# Redesigning a nanobody against a DUF503 protein

The target is a DUF503 domain-containing protein from the Terrabacteria group.

Target sequence: MPAFVGLLTIDLQIPGASTLKQKRSAVKSLRERLVRQFSASVAETDQLDDPRRATLAVACVSGDKKHVEKVLANIEAAACRDRDVIVEGAFAEIL

Starting nanobody, numbered sequentially along the chain: EVQLQASGGGLVQPGGSLRLSCAASGIDGRIDLMSWYRQAPGKQREVVATIFLSGITVYQDSVEGRFTISRDMAKNTVYLQMNSLKPEDTAVYFCNALVPRDDGTEYWGQGTQVTVSS

A model of the two together, with the target as the first chain:
């Protein structure tokens, strides 16, 4: 049975942050909500030293390609609705 | 001011095809996602297809395999290619855009009528 791996990269701006501590708090909060709500792995993977930006990487695996696509879409939608971040870019790939 | 202009509707026989377009203007930022909705007489408006900034597309089960949503990012325009049309696809079709800039405001186009009948 084939397995599908979805990768979603989300580039974020954190307009309310002026320090790395403030940025990391907002990003941690979002990451934890996404992990809690969805069947996916979520990590901050780039722009770690930028107090106003972050990049989240999301991975999801399933034997059902549509399920992977829906999980990634729901995660992207949740990031777009988060009150503390602005999505600046996003890219998705199914491996 | 953000404006969405939907076009491309019409009268078509069952099995036929139509291509809807929705052009967005007056936007000073990025559109996070664009969707097509439809509303048949006496029914609630329902989402038909969505395209996300990432390129992910999601479809209502009843149209998957027949409809294709696509986007031209340079023109801020979304398209809905509708193939193998059925009488139950008859509805007013609306485009919608989510613009996250200030407060996540959703914008709606006026409707374009799609009628599928003999």

Every structure and outcome here is a computed prediction, and none comes from a binding experiment.

Variant 1. The first replacements are L53H and V58W, in the nanobody's CDR2. L53 rests against the target's G89 and hydrogen-bonds through its backbone to E76, while V58 only grazes the target's A73. The variant is a far poorer predicted binder than its parent, the starting design. It has no reliable modelled position on the target, so poor accommodation of either new ring is only a guess.

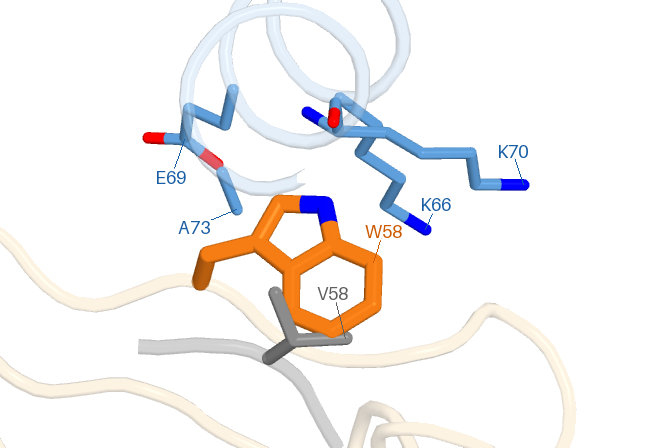
V58W near the target's K66, E69, K70 and A73, with the old side chain gray, the new one orange and target residues blue. Only one of the repeated predictions is pictured each time, with dashes for its possible hydrogen bonds; the discussion ignores those that don't recur across predictions.

Variant 2. R30N in CDR1 joins L53I, S54N and I56Y in CDR2. R30 touches the target's E88, and L53 its G89. S54 hydrogen-bonds to the target's E76 beside A90 and F91, and I56 lies against L72, A73 and A92. The calculation strongly disfavors the set and leaves the binding geometry uncertain. Larger side chains at 54 and 56 may crowd the place where the target's helix meets its strand.

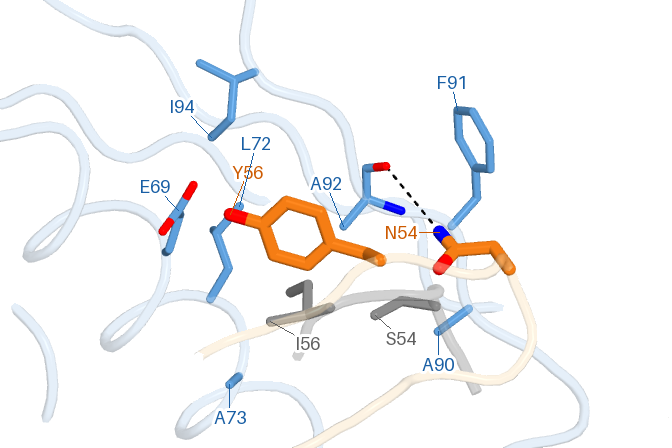
I56Y and S54N beside the target's L72, A73, A90, F91 and A92.

Variant 3. This one combines D32T, F52W and S54T. D32, in CDR1, touches the target's C80, F52 covers its helix at A73, E76 and A77, and S54 bonds to E76. The combination is predicted to impair binding severely. No dependable complex emerges, though added bulk at 52 or 54 could plausibly push CDR2 away from the helix.

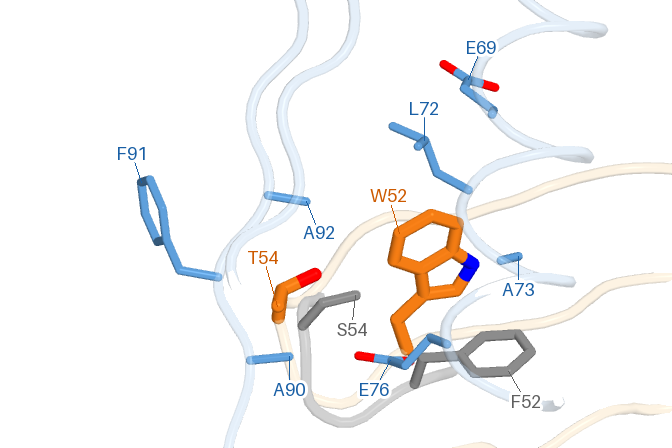
F52W and S54T around the target's A73, E76, A90 and F91.

Variant 4. F52L alone replaces the ring that sits on the target's A73, E76 and A77. It is predicted to be harmless, with no real gain, and the parent stays. Leucine reaches the same residues, suggesting that this alanine-rich patch needs nonpolar cover but not an aromatic ring.

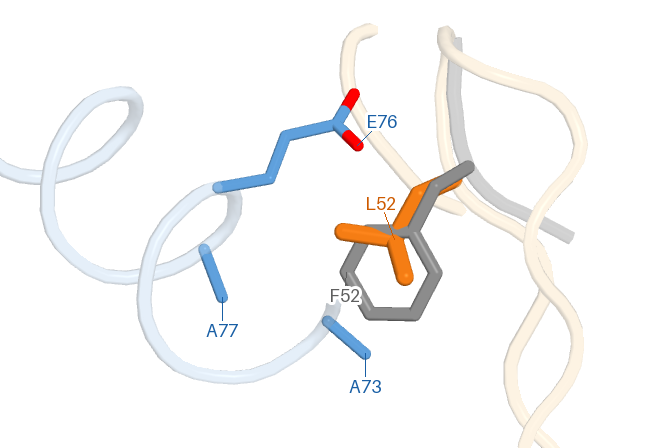
F52L with the target's A73, E76 and A77.

Variant 5. D102T changes a CDR3 residue that has no lasting contact with the target. The variant comes out ahead in the prediction and becomes the parent. Threonine makes no lasting contact either, so the interface does not explain the gain. Losing a negative charge or altering the loop's shape might contribute.

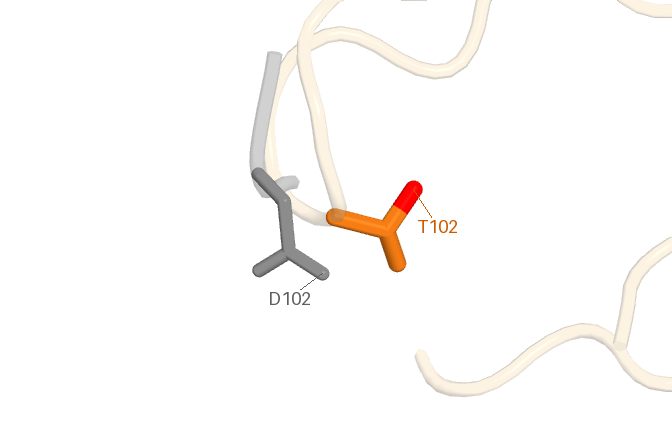
D102T, with no target residue close enough to draw.

Variant 6. D32Q and L33F both fall in CDR1, where D32 leans on the target's C80 and L33 just brushes A77. The pair is predicted to improve binding and is carried forward. Q32 keeps the C80 contact and hydrogen-bonds to the backbone of the target's V87, while the nanobody's R30 loses a bond to that backbone. F33 spreads over the target's A77, C80 and R81. An amide can donate a hydrogen bond where a carboxylate cannot, and a ring covers more helix, so either replacement could be helping.

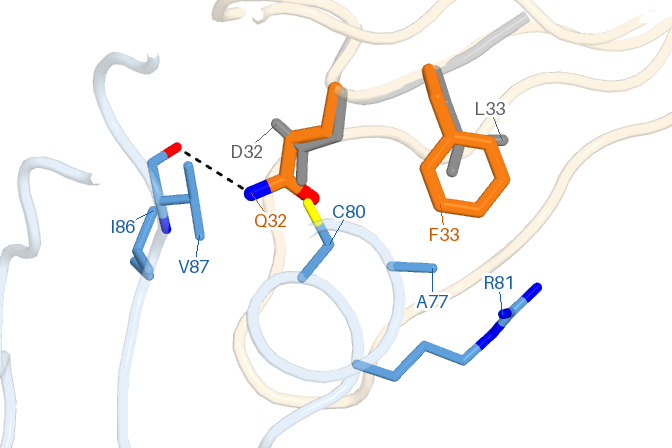
D32Q and L33F near the target's A77, C80, R81 and V87.

Variant 7. Next come Q32V, F33S, L53R and S54A. Q32 bonds to the target's V87, F33 covers A77, C80 and R81, L53 meets G89, and S54 bonds to E76. This variant falls far behind in the prediction, without a trustworthy docked structure. Valine and alanine cannot form side-chain hydrogen bonds, and serine offers little nonpolar surface, so several supports probably go at once.

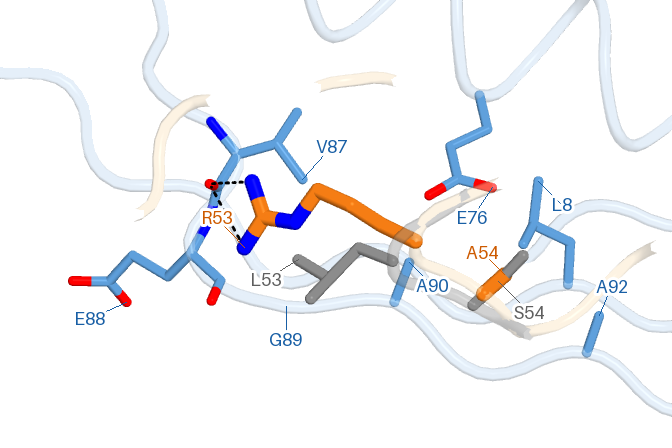
S54A and L53R near the target's E76, E88, G89 and A90.

Variant 8. L53I is combined with L98G and P100S in CDR3. L53 lies on the target's G89, L98 on C80, and P100 skims I86. The result is a poorer predicted binder. I53 keeps its backbone bond to the target's E76 and touches G89 and A90, S100 skims I86 and V87, and R30 gains contact with E88. G98, however, loses C80. That lost packing, or a floppier CDR3, may outweigh the additions.

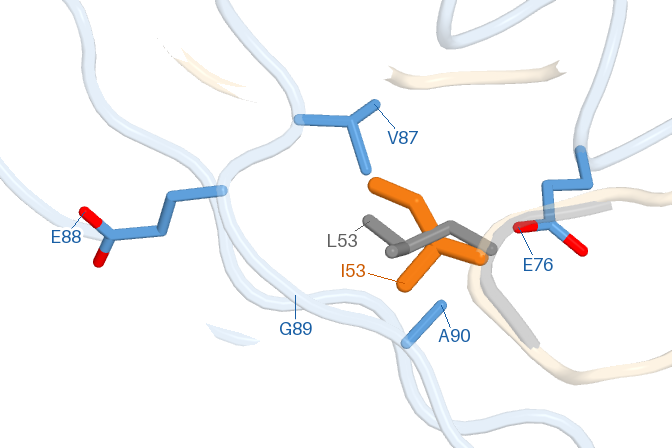
L53I beside the target's E76, G89 and A90.

Variant 9. The replacements are I56L, V58D and G104H. I56 sits against the target's L72, A73 and A92, V58 grazes A73, and G104 in CDR3 has no stable partner. The calculation favors this variant, making it the new parent. L56 keeps the same neighbors, and D58 forms a salt bridge with the target's K70. H104 hydrogen-bonds to the backbone of the target's D82 and V85 and rests on R83. The new polar contacts at opposite ends of the site are the likely reason, though their shares cannot be separated.

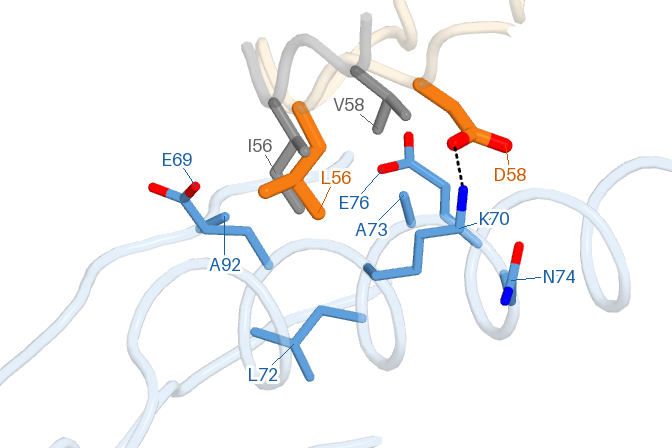
I56L and V58D among the target's K70, L72, A73 and A92.

Variant 10. L53G and H104N replace the leucine on the target's G89 and the histidine bonded to its D82 and V85. Together they are predicted to be harmful. G53 retains the backbone bond to E76 but no longer covers G89. N104 bonds to the backbone of the target's C80 in place of histidine's contacts. Both positions give something up, and either could account for the drop.

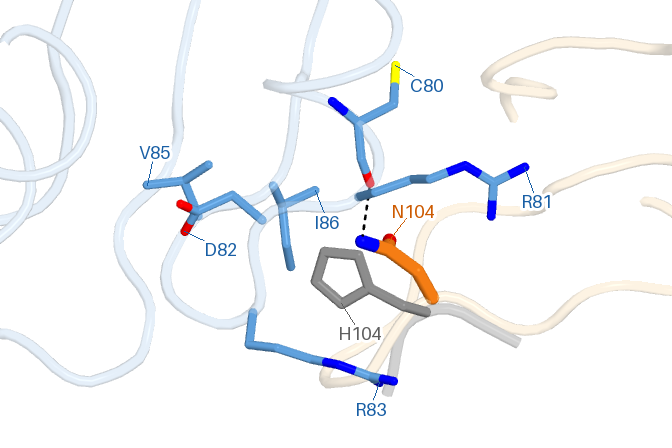
H104N by the target's C80, D82, R83 and V85.

Variant 11. F52L is tried on the current parent, where F52 still covers the target's A73, E76 and A77. Predicted binding is essentially unchanged, and the replacement is not kept. Leucine holds the same contacts, and the nanobody's F33 gains contact with A77. Again the ring at 52 appears dispensable.

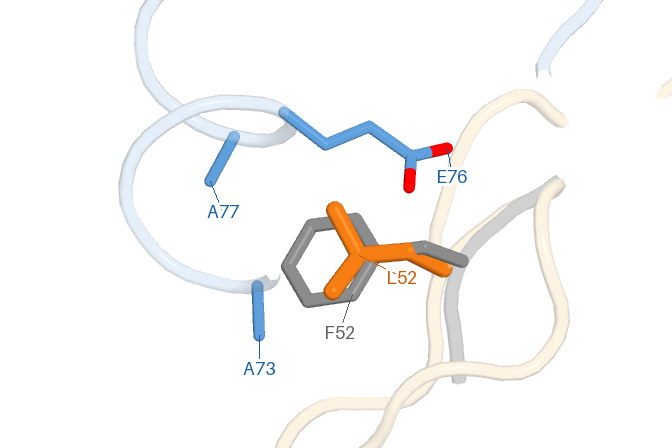
F52L against the target's A73, E76 and A77.

Variant 12. Q32N, F52L, R101G and H104N arrive together. Q32 touches the target's C80 and V87, F52 covers the helix, R101 in CDR3 has no regular contact, and H104 bonds to D82 and V85. This is a better predicted binder, and it becomes the parent. N32 retains the V87 backbone bond, L52 keeps the helix contacts, F33 gains contact with A77, and G101 lightly touches the target's I86. N104 now bonds to the backbone of C80, D82 and V85. Since asparagine reached only C80 in variant 10, its fit seems to depend on its surroundings, perhaps on the freedom that glycine gives the loop.

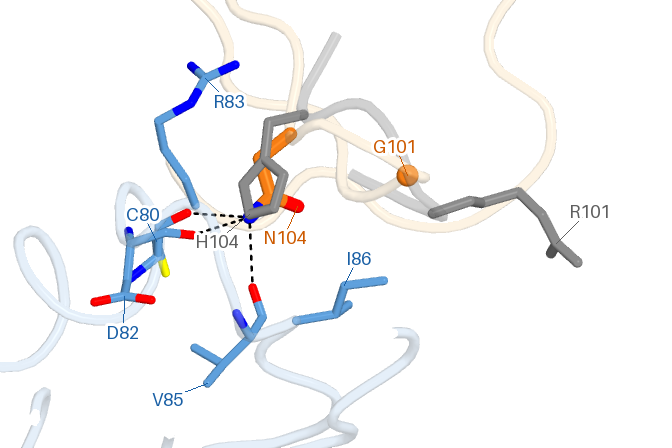
H104N and R101G near the target's C80, D82, V85 and I86.

Variant 13. This set is L56R, Y59F, D103S and N104I. L56 nestles among the target's E69, L72, A73 and A92, and Y59 bonds through its backbone to K70. D103 has no persistent contact, while N104 bonds to the target's C80, D82 and V85. The set is predicted to be very harmful, and the nanobody's placement becomes unclear. Arginine brings charge to a mostly nonpolar patch and isoleucine lacks asparagine's amide, making both plausible causes.

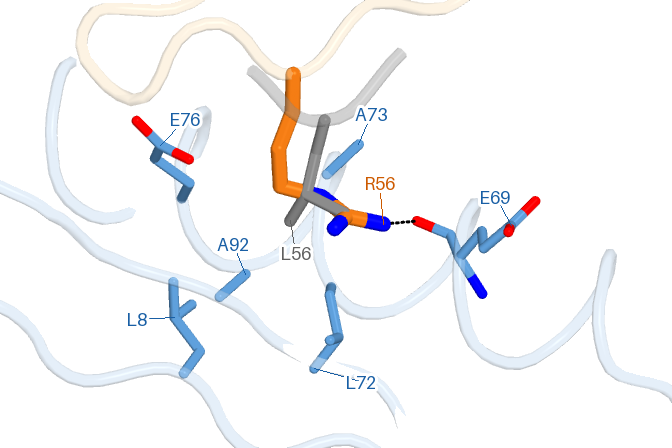
L56R near the target's E69, L72, A73 and A92.

Variant 14. L52Y, L56T and P100W change the leucines over the target's A73 and its neighbors, along with the proline that skims I86. The variant is heavily disfavored by the calculation, which yields no convincing complex. Tyrosine and threonine add hydroxyls to largely nonpolar contacts, and tryptophan may be too big for the loop, but none is tested alone.

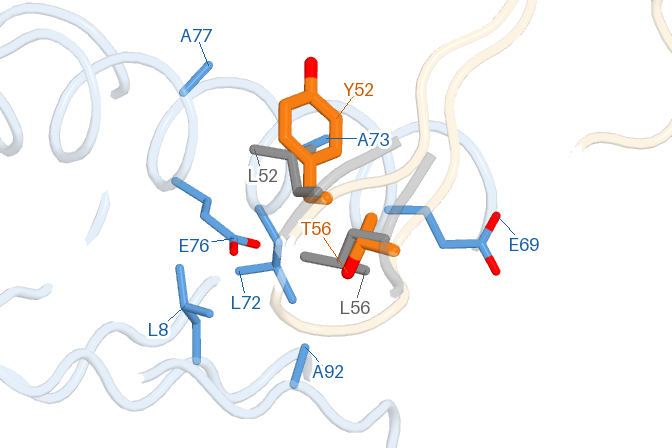
L56T and L52Y around the target's L72, A73, E76, A77 and A92.

Variant 15. L52F restores the original ring over the target's A73, E76 and A77, and G101D replaces the glycine beside its I86. The pair comes out far behind in the prediction. F52 keeps the usual contacts, but D101 has no steady partner. N32 loses its bond to the target's V87, and N104 loses those to C80 and D82, although N104 picks up R81 and T102 meets I86. Phenylalanine and leucine were interchangeable earlier, so suspicion falls on G101D, which may reshape CDR3.

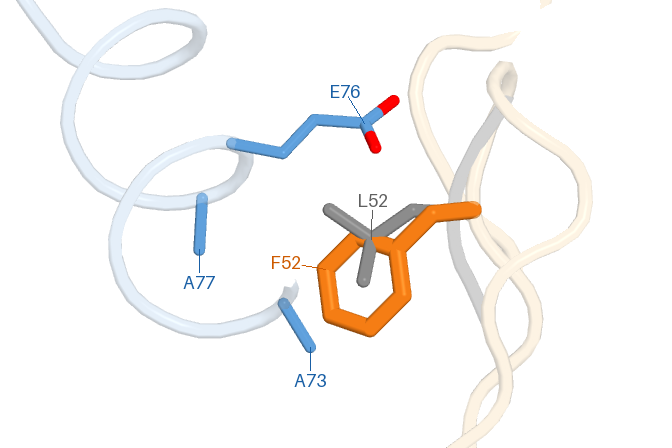
L52F over the target's A73, E76 and A77.

Variant 16. R30G, N32D and F33I in CDR1 accompany G101I. R30 touches the target's E88, N32 bonds to V87, F33 covers A77, C80 and R81, and G101 brushes I86. These replacements are predicted to impair binding. G30 loses E88, D32 keeps C80 but not the V87 bond, and I33 no longer reaches R81, while I101 still only brushes I86. The thinner CDR1 interface is a likely explanation.

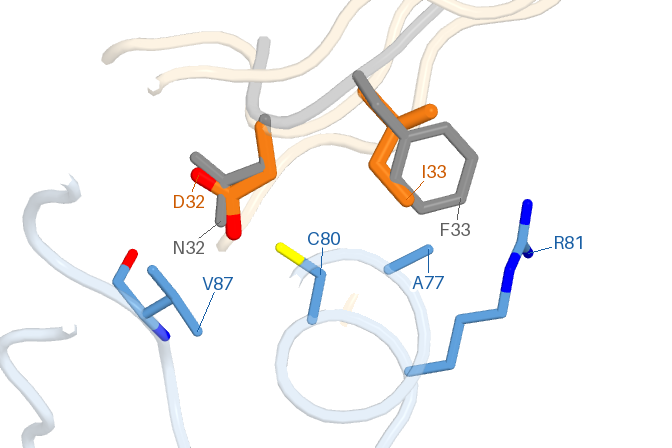
F33I and N32D beside the target's A77, C80, R81 and V87.

Variant 17. The replacements are N32K, T57V and E106D. N32 bonds to the target's V87, T57 in CDR2 grazes E69 and A73, and E106 in CDR3 forms a salt bridge with R81. The calculation disfavors the variant. D106 preserves the bridge and V57 still grazes A73, but K32 touches C80 without bonding to V87, and R30 loses E88. As in variant 16, losing these contacts with the target's strand may be the cost.

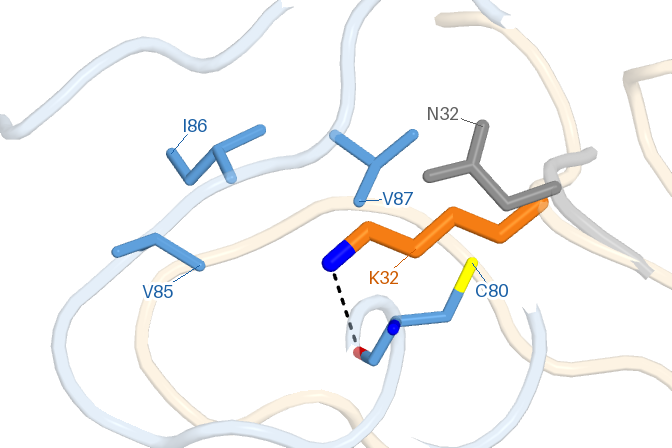
N32K near the target's C80, V85, I86 and V87.

The best design overall is variant 12, a far better predicted binder than the start, with a confidently modelled interface. It carries D32N, L33F, F52L, I56L, V58D, R101G, D102T and G104N.

Final sequence: EVQLQASGGGLVQPGGSLRLSCAASGIDGRINFMSWYRQAPGKQREVVATILLSGLTDYQDSVEGRFTISRDMAKNTVYLQMNSLKPEDTAVYFCNALVPGTDNTEYWGQGTQVTVSS

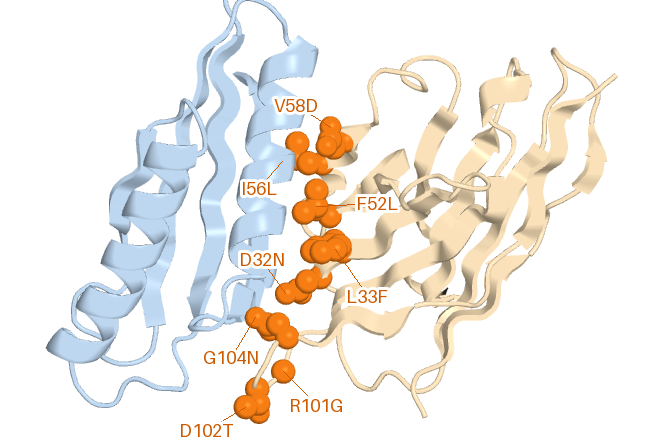
The final complex, with the target pale blue, the nanobody pale orange and side chains that differ from the start as orange spheres.

The predictions favor a binder that covers the target's helix and the neighboring strand with well-sized nonpolar side chains. In CDR2, that means leucine or phenylalanine at 52 over the target's A73 and A77, leucine at 53 on G89, and leucine or isoleucine at 56 against L72 and A92. The small S54 hydrogen-bonds to the target's E76, and every variant that replaces it fares far worse in the prediction, though always with other changes. The nanobody's F33 and L98 cover the target's C80 and R81.

Around this core, the calculations favor amides that can bond to the target's backbone: glutamine or asparagine at 32 for V87, and asparagine at 104 for C80, D82 and V85, where histidine also makes bonds. Acidic side chains at the nanobody's 58, 64 and 106 pair with the target's K70, K66 and R81, respectively, and R30 rests against E88. Away from the main contacts, the favored CDR3 has glycine at 101 and threonine at 102.

The predictions argue against tryptophan or tyrosine at 52, polar or charged residues at 56, glycine at 53 or 98, aspartate at 101, and side chains at 32 that give up the V87 bond. These warnings come from combined replacements, so they are firmer about the combinations than about any single residue.